The starting design was an 83-residue minibinder against an esterase from Cellulomonas bogoriensis, and it sat with a pair of neighbouring strands laid against the enzyme's surface.

Target sequence: MARLVYVDSGPLPNGMAQADFEGPDARAANQDLVRAHGDGWRLPPPPWATLAAEVPEVDDATVAALVEGSQPQPWLSATQPVALTDAWTRLPRTGVLCSFSLDQLQQMAPHAPAFAHMVDGDWTYVELPTWHWPMLSRPGALAAVLDQVSRETVAPVG

Starting binder: GVKFFPDVKMRAAIEVKLGDDVYRIYVGVDKKGKRTVYIVSPDGRVERFEADPKDRTLEAKTPDGRVFVIFFLPPFFVVIPKQ

Predicted structure:
């Protein structure tokens, strides 16, 4: 049986876009960046050095590679509202929680719509404490978690 | 321009409306890497709060009695008024 694995993420409510995750002020600030520095259609890369400053697991070489290699992304890819059927609700789901704990998720979900679908139903959680990008900060640990989750999937008959 | 927070790299600002009251919450990091939160109340008062980088949550009480819970989801944050 297949399962869905969300790494520091989850299904958004229908009508919400990724650009809405941090709220309307953050979306408006990103729209300003697209206009001022993205030729009206591209969101510049995150300011990696600034974001990584409080995450000691992300070394200077990784930050330098991100700054050199990151490219702007099409803004429209982040502003398209989610329009899901209910098919995802019928699959078992694993949440790999990195920038927040299960306790924090449970406190936020009643009040912050972006987290509303990450609770209730057929969820299993694995905490992997770090930041929003565990593949950059704890790649070996992330790989081990994903390997464990895949081994727990029932093999298909046949 | 604005010099409310001269030694802090501001990362984000959010507006929280509680009835007719509007609070602005600014989250950043000071020169020593300490998380710094400024809350501007409707009357213009500015309160400063600090959290260690390892802390995941900060409870901030303003002089007018409001309580805000700031969840740190590095590099993001979520602000919830306490009920």
């Amino acid at each position: 049986m297949a399962r869905l694995v969300y790494v520091d993420s989850g299904p958004l409510p229908n009508g919400m876009a990724q650009a809405d995750f941090e709220g309307p002020d953050a979306r408006a600030a990103n729209q300003d960046l697209v206009r001022a520095h993205g030729d009206g259609w591209r969101l510049p890369p995150p300011p990696w050095a600034t974001l990584a400053a409080e995450v000691p697991e992300v070394d200077d070489a990784t930050v330098a590679a991100l700054v050199e290699g990151s490219q702007p992304q099409p803004w429209l890819s982040a502003t398209q509202p989610v329009a899901l059927t209910d098919a995802w609700t019928r699959l078992p789901r694993t949440g790999v929680l990195c920038s927040f704990s299960l306790d924090q998720l449970q406190q936020m979900a009643p009040h912050a719509p972006a987290f509303a679908h990450m609770v209730d139903g057929d969820w299993t959680y694995v905490e992997l404490p770090t930041w929003h990008w565990p593949m950059l900060s704890r790649p070996g640990a992330l790989a081990a978690v994903l390997d464990q989750v895949s081994r727990e999937t029932v093999a298909p008959v046949g | 321009g604005v010099k409310f927070f001269p030694d802090v790299k501001m990362r984000a600002a959010i507006e929280v409306k509680l009835g007719d009251d509007v609070y602005r919450i600014y989250v950043g990091v000071d020169k020593k890497g300490k998380r710094t939160v400024y809350i501007v109340s409707p009357d213009g008062r500015v309160e400063r709060f600090e959290a260690d980088p390892k802390d995941r949550t900060l409870e901030a009480k303003t002089p007018d009695g409001r309580v805000f819970v700031i969840f740190f989801l590095p590099p993001f944050f979520v602000v919830i008024p306490k009920q």

Along those strands, binder F71, L73, V78 and I80 gathered around target M108, with target F100 and F115 extending the hydrophobic patch. Around the turn, binder P74, P75 and F76 met the target's W131–W133 loop. Further out, binder R11 formed a salt bridge with target E54, and binder E15 and R56 made hydrogen bonds.

Nothing here was measured: the structures were computed, and each outcome reflects how a prediction rated that mutant's interface. Every mutant was built on the best design so far, which I'll call the working design.

The first mutant was R56V+F71M+F72Y. Binder R56 had hydrogen-bonded to target S99 and Q104, F71 had rested on target Q104, Q107 and M108, and F72 had only grazed the surface. Predicted affinity was far lower, and the binder could no longer be placed reliably. Losing the arginine side chain or the ring at 71 could each have contributed.

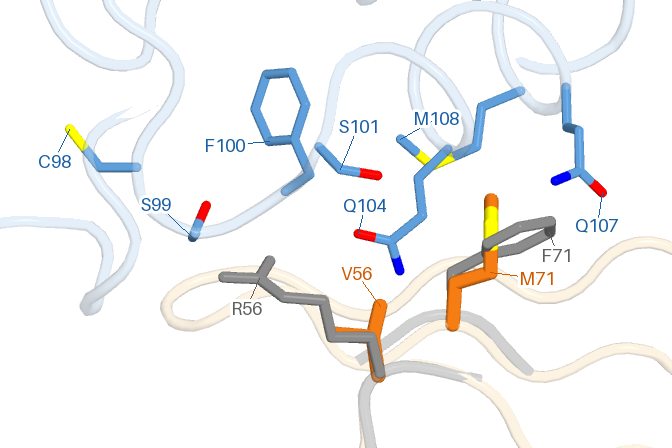
R56V and F71M overlaid on the earlier pose near target S99, Q104 and M108, with old side chains gray, new ones orange and target residues blue. These views use one predicted model apiece and draw its polar contacts as dashes; only those that persist from model to model count as bonds in the text.

F71K+L73M+I80V changed the cluster around target M108, where binder L73 had also reached target S99, F100 and F115, and I80 had touched target H111. It came out far behind in the prediction. No dependable binding arrangement emerged, plausibly because a charge had entered a greasy cluster while its other members changed shape.

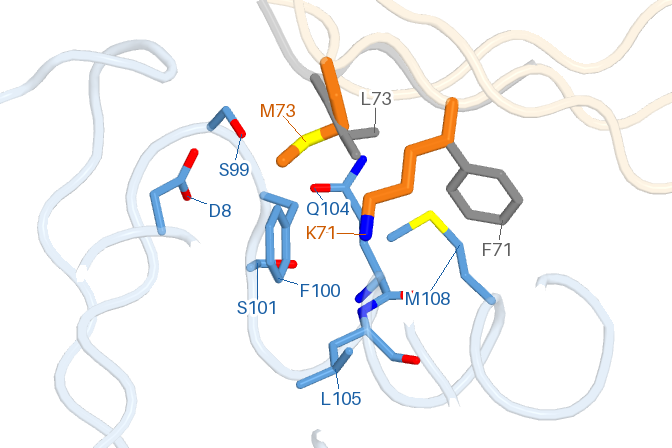
L73M and F71K overlaid on the earlier pose, with target residues including S99, F100, Q104 and M108.

In R35K+F71K, the ring lying on target Q104, Q107 and M108 again became lysine, as did binder R35, which had brushed target E54. The predicted effect was strongly negative, leaving no trustworthy complex to inspect. On chemistry alone I suspected F71K, since R35K kept its charge and sat at the margin.

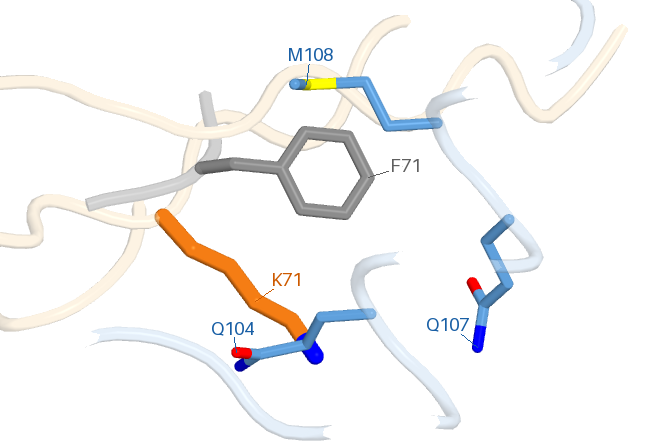
F71K beside target Q104, Q107 and M108.

D55S+L73H paired an edit to a binder loop residue that had no consistent target contact with one to the leucine nestled among target F100, M108 and F115. It was predicted to weaken binding severely. The binder's position became uncertain, and a polar imidazole was probably a poor match for those nonpolar neighbours.

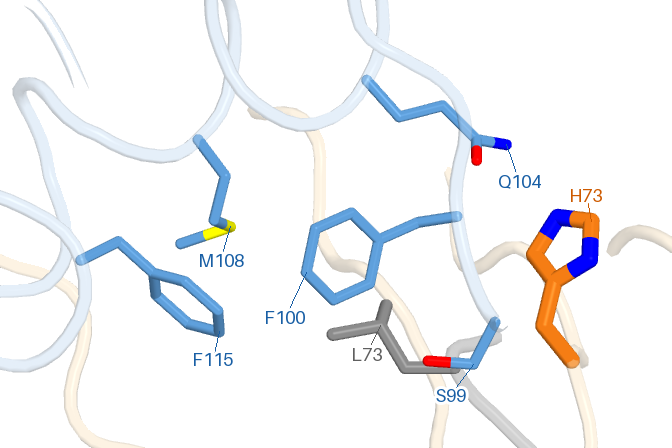
L73H among target S99, F100, Q104, M108 and F115.

Next came R11L+P75M+F76W. Binder R11 had paired with target E54, P75 had leaned on target L51 and W133, and F76 had contacted target F21, E22, H132 and W133. Predicted affinity fell steeply, with no reliable placement. The mutant removed a charge pair, freed a proline turn and added bulk all at once, so the cause stayed unresolved.

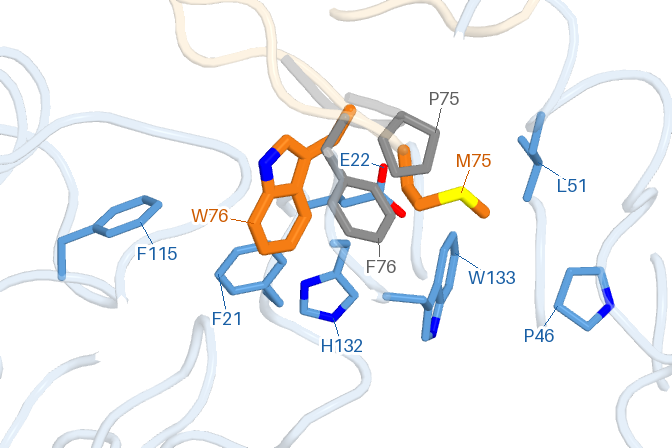
P75M and F76W overlaid on the earlier pose, near target F21, E22, L51, H132 and W133.

F71M+L73Y replaced two of the binder residues covering target M108. This mutant came out behind in the prediction. M71 kept the phenylalanine's partners, while Y73 kept the leucine's and added target F21. Elsewhere, binder K9 gained a hydrogen bond to target T50 and R11 reached target L51, but P74 lost its contact with target W131. The larger tyrosine may have nudged the turn out of its seat, though the methionine could also have fitted less well.

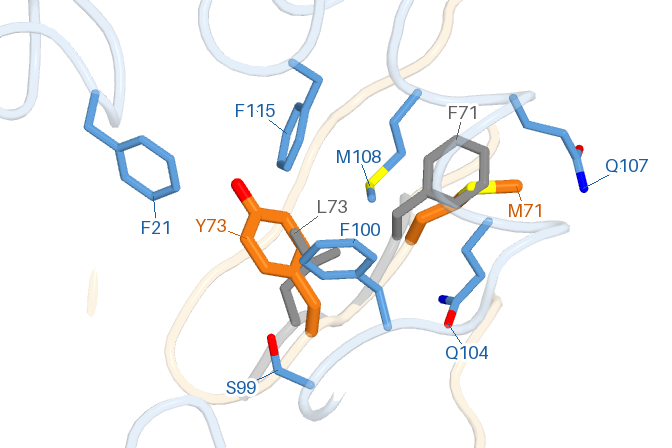
L73Y and F71M with target F21, F100, Q104, M108 and F115.

R35K+F76R, still on the starting design, altered the arginine skimming target E54 and the phenylalanine beside target F21, E22, H132 and W133. It was predicted to strengthen binding, and both edits entered the working design. Binder R76 gave up target W133 but stayed against the others, adding a salt bridge to E22 and a hydrogen bond to H132. K35 had no lasting contact, and binder R11 gained target L51. Arginine likely suited position 76 because its long stem could lie against the rings while its tip met the acid, although neither edit was tested alone.

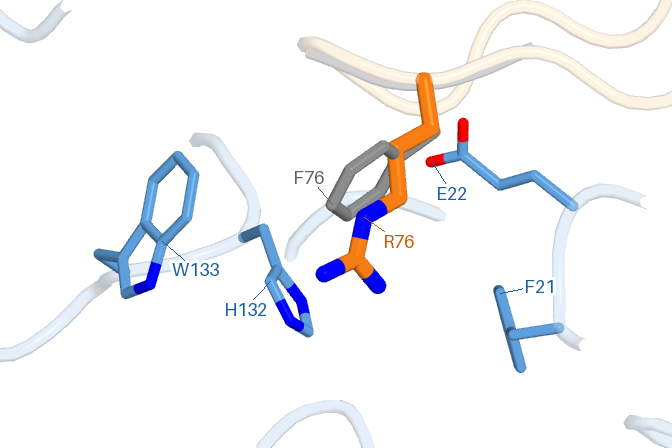
F76R with target F21, E22, H132 and W133.

Of the binder residues changed in K3E+R11Q+D55S, only R11 had held the target consistently, through L51 and the E54 salt bridge. Predicted affinity was lower. None of the new side chains made a stable contact, and binder V29 also slipped off target E54. Letting go of that glutamate with nothing to compensate seemed the likeliest cost.

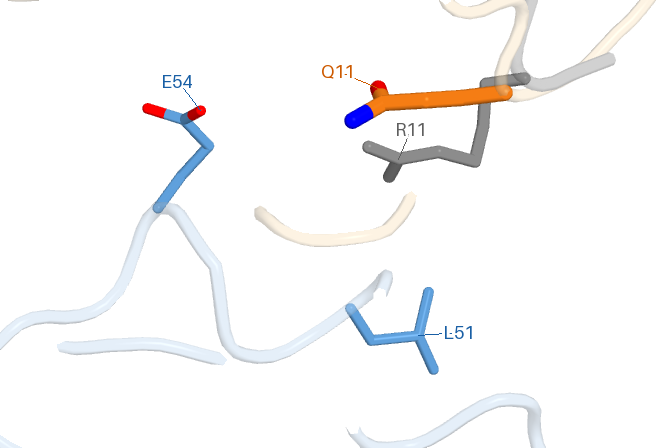
R11Q near target L51 and E54.

K3E+D55S+F72Y combined the same two noncontacting loop positions with binder F72, which lay lightly against target S99 and Q104. Predicted binding was essentially unchanged, so the edits were not kept. Y72 hydrogen-bonded to target E54, and binder R56 to the backbone of target T130, without any net benefit. Since K3E and D55S were tolerated here, suspicion for the previous loss fell further on R11Q.

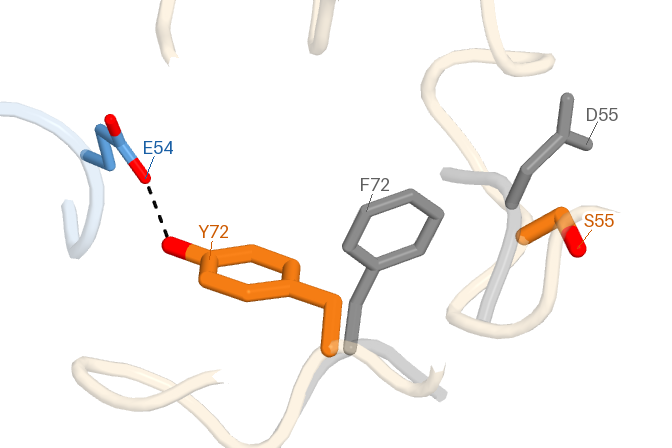
F72Y and D55S, with target E54.

I14G+L73F stripped a binder side chain that had just reached target D25 and enlarged the leucine facing target F100, M108 and F115. The prediction put it far behind, with no convincing docked arrangement. Glycine may have loosened the binder's first strand, or the ring may have crowded a site sized for leucine.

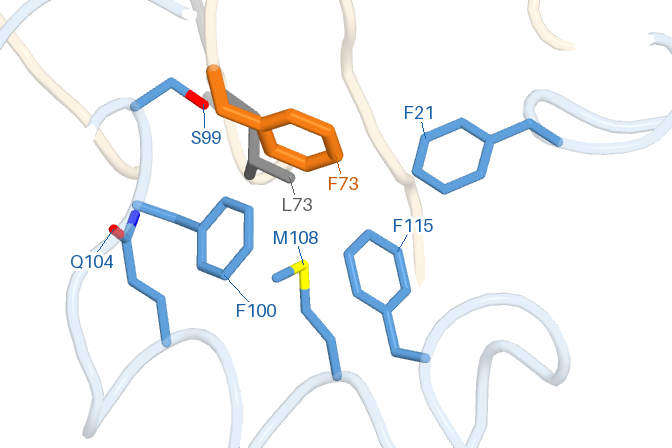
L73F among target F21, S99, F100, Q104, M108 and F115.

Before A13K+V29D+I80S, binder A13 had been in faint contact with target D25, V29 had rested against target E54, and I80 had covered target M108 and H111. The predicted effect was large and negative. The complex was too uncertain to read, but an aspartate beside E54 would invite repulsion, and serine would leave the hydrophobic patch less covered.

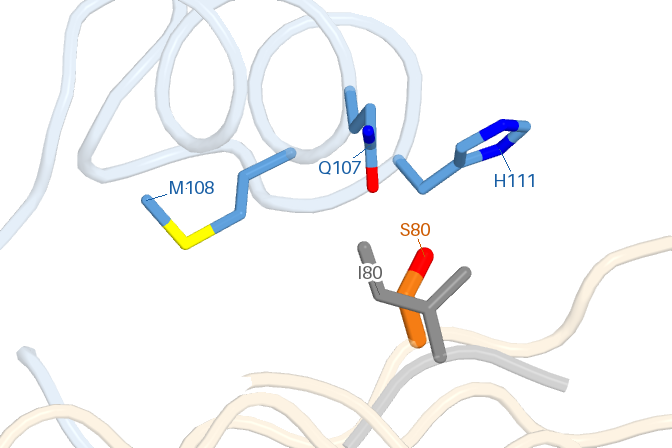
I80S beside target Q107, M108 and H111.

D55S+F72Y revisited the binder's free loop aspartate and the phenylalanine at the fringe of target S99 and Q104. It finished about level in the prediction, and the working design stayed as it was. This time Y72 merely skirted the same residues, and binder R11 lost target L51. The tyrosine's hydrogen bond to target E54 apparently did not form in every setting.

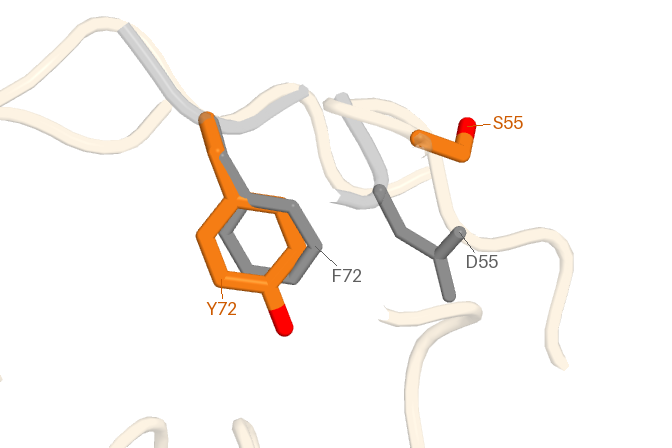
F72Y and D55S, with no target residue near enough to draw.

F5P+R11Q+R76F changed a binder loop residue with no regular target partner, along with the arginines that paired with target E54 and E22. Predicted affinity dropped sharply, and the binder had no well-defined position. Removing both salt bridges was a reasonable explanation, though the proline could also have disturbed the fold.

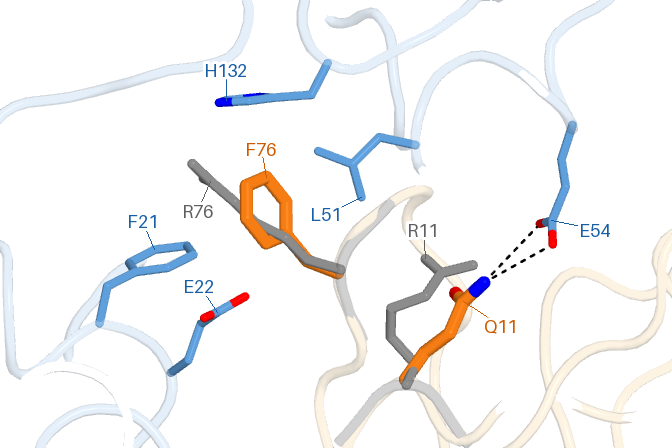
R76F and R11Q with target F21, E22, L51, E54 and H132.

E15D+F71M+L73P edited the binder glutamate whose backbone bonded to target D25, despite their like charges, plus two residues over target M108. Binding was predicted to be much weaker, and no credible complex formed. Proline lacks a backbone NH and usually distorts strands, which made L73P a likely contributor, although it was not isolated.

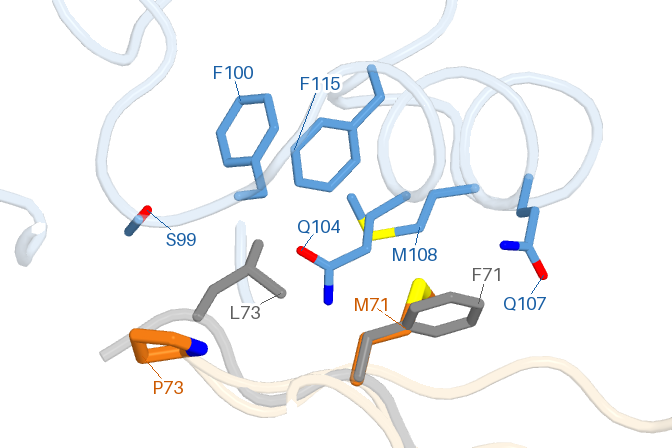
L73P and F71M overlaid on the earlier pose, near target F100, Q104, M108 and F115.

In R11Q+A51M+F72Y, the old binder arginine had engaged target L51 and E54, the alanine had lacked a steady partner, and the phenylalanine had grazed target S99 and Q104. This mutant came out ahead in the prediction and became the working design. Q11 and Y72 both hydrogen-bonded to target E54, and binder K35 now formed a salt bridge with it as V29 moved off. Binder R56 traded the backbone of target S99 for that of T130, and L73 regained target S99.

The shared network around E54 may explain why R11Q was acceptable here. Neither R11Q nor F72Y had brought a gain in earlier combinations, and the contacts offered no role for binder M51, so the credit belonged to the set.

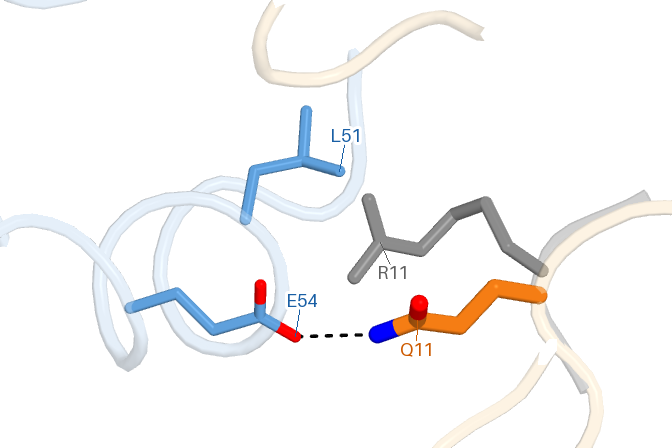
R11Q alongside target L51 and E54.

L73K+R76W replaced the leucine in the target's hydrophobic patch and the arginine paired with target E22. It was predicted to weaken binding greatly. The binder shifted: K73 left target F100, M108 and F115 and bonded to the T130 backbone, while W76 moved onto target F100 and F115 and hydrogen-bonded to D8 and S99. The E22 salt bridge went, as did hydrogen bonds from binder Q11 and R56. Tryptophan seemed to have taken over part of the patch that lysine vacated, pulling the interface out of register.

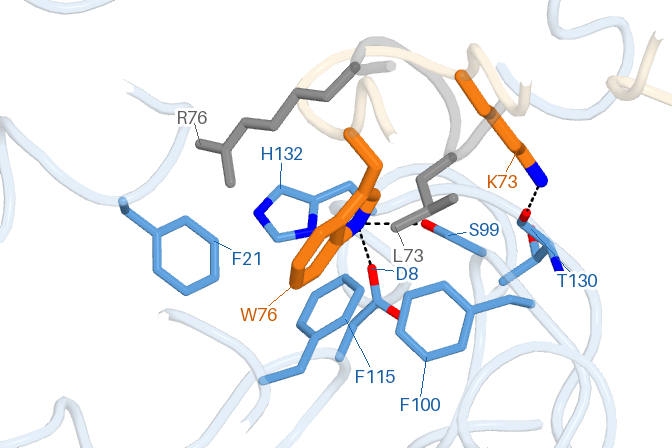
R76W and L73K with target D8, F21, S99, F100, F115, T130 and H132.

Y72S+P74Y+R76H changed the binder's links to target E54 and E22, plus the proline that sat against target S99 and W131 and shared a backbone hydrogen bond with H132. Predicted affinity was much lower, with no dependable placement. Serine and histidine were probably poor substitutes for reaching those acids, and tyrosine may have reshaped the turn.

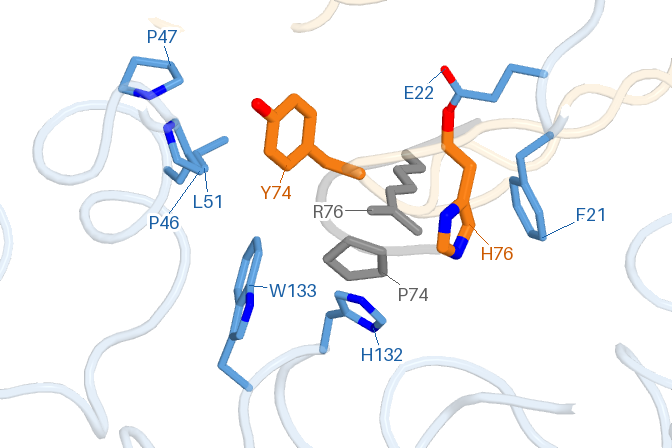
R76H and P74Y near target F21, E22, L51, H132 and W133.

A13I+E15D+Y72S altered the two binder residues next to target D25 and the tyrosine bonded to target E54. The predicted effect was heavily negative. I13 still hardly reached D25, and D15 kept the backbone hydrogen bond but put its charge close to that target aspartate. S72 lost E54, while binder R56 regained the target S99 backbone. Repulsion and a thinner E54 network could both have mattered.

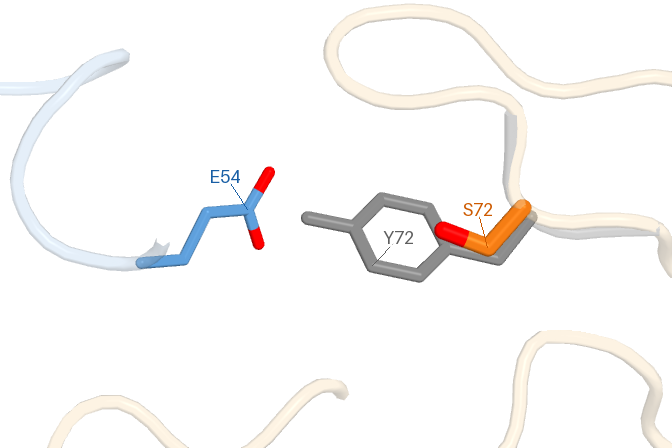
Y72S with target E54.

The best design overall was therefore the one carrying R11Q+R35K+A51M+F72Y+F76R. Its predicted affinity was far higher than the starting design's, and its interface was modelled with confidence.

Final binder: GVKFFPDVKMQAAIEVKLGDDVYRIYVGVDKKGKKTVYIVSPDGRVERFEMDPKDRTLEAKTPDGRVFVIFYLPPRFVVIPKQ

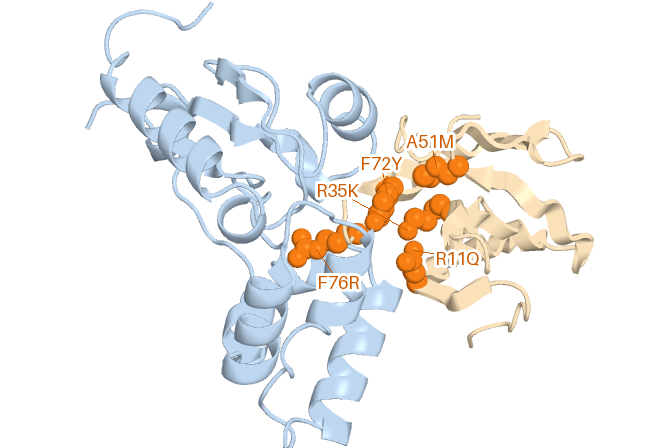
The final complex, with the target pale blue, the binder pale orange and side chains that differ from the start as orange spheres.

For this target, the predictions favored keeping a hydrophobic centre over target M108, F100 and F115: binder F71, L73, V78 and I80. Every mutant that changed 71, 73 or 80 fell behind, though always with other edits present, and V78 was never varied. They also favored retaining binder P74 and P75 against the target's W131–W133 loop, and R56 beside target Q104.

The predicted gains came with polar partners for the target's acids. At binder 76, that meant arginine, able to lie along target F21 and H132 while pairing with E22. Around target E54, it meant binder Q11, K35 and Y72 together, in a design that also carried M51. The things to avoid, by these predictions, were charged or small polar residues in the hydrophobic centre, glycine or proline within strands, acids crowded against target D25 or E54, and removing a partner of E22 or E54 without supplying another.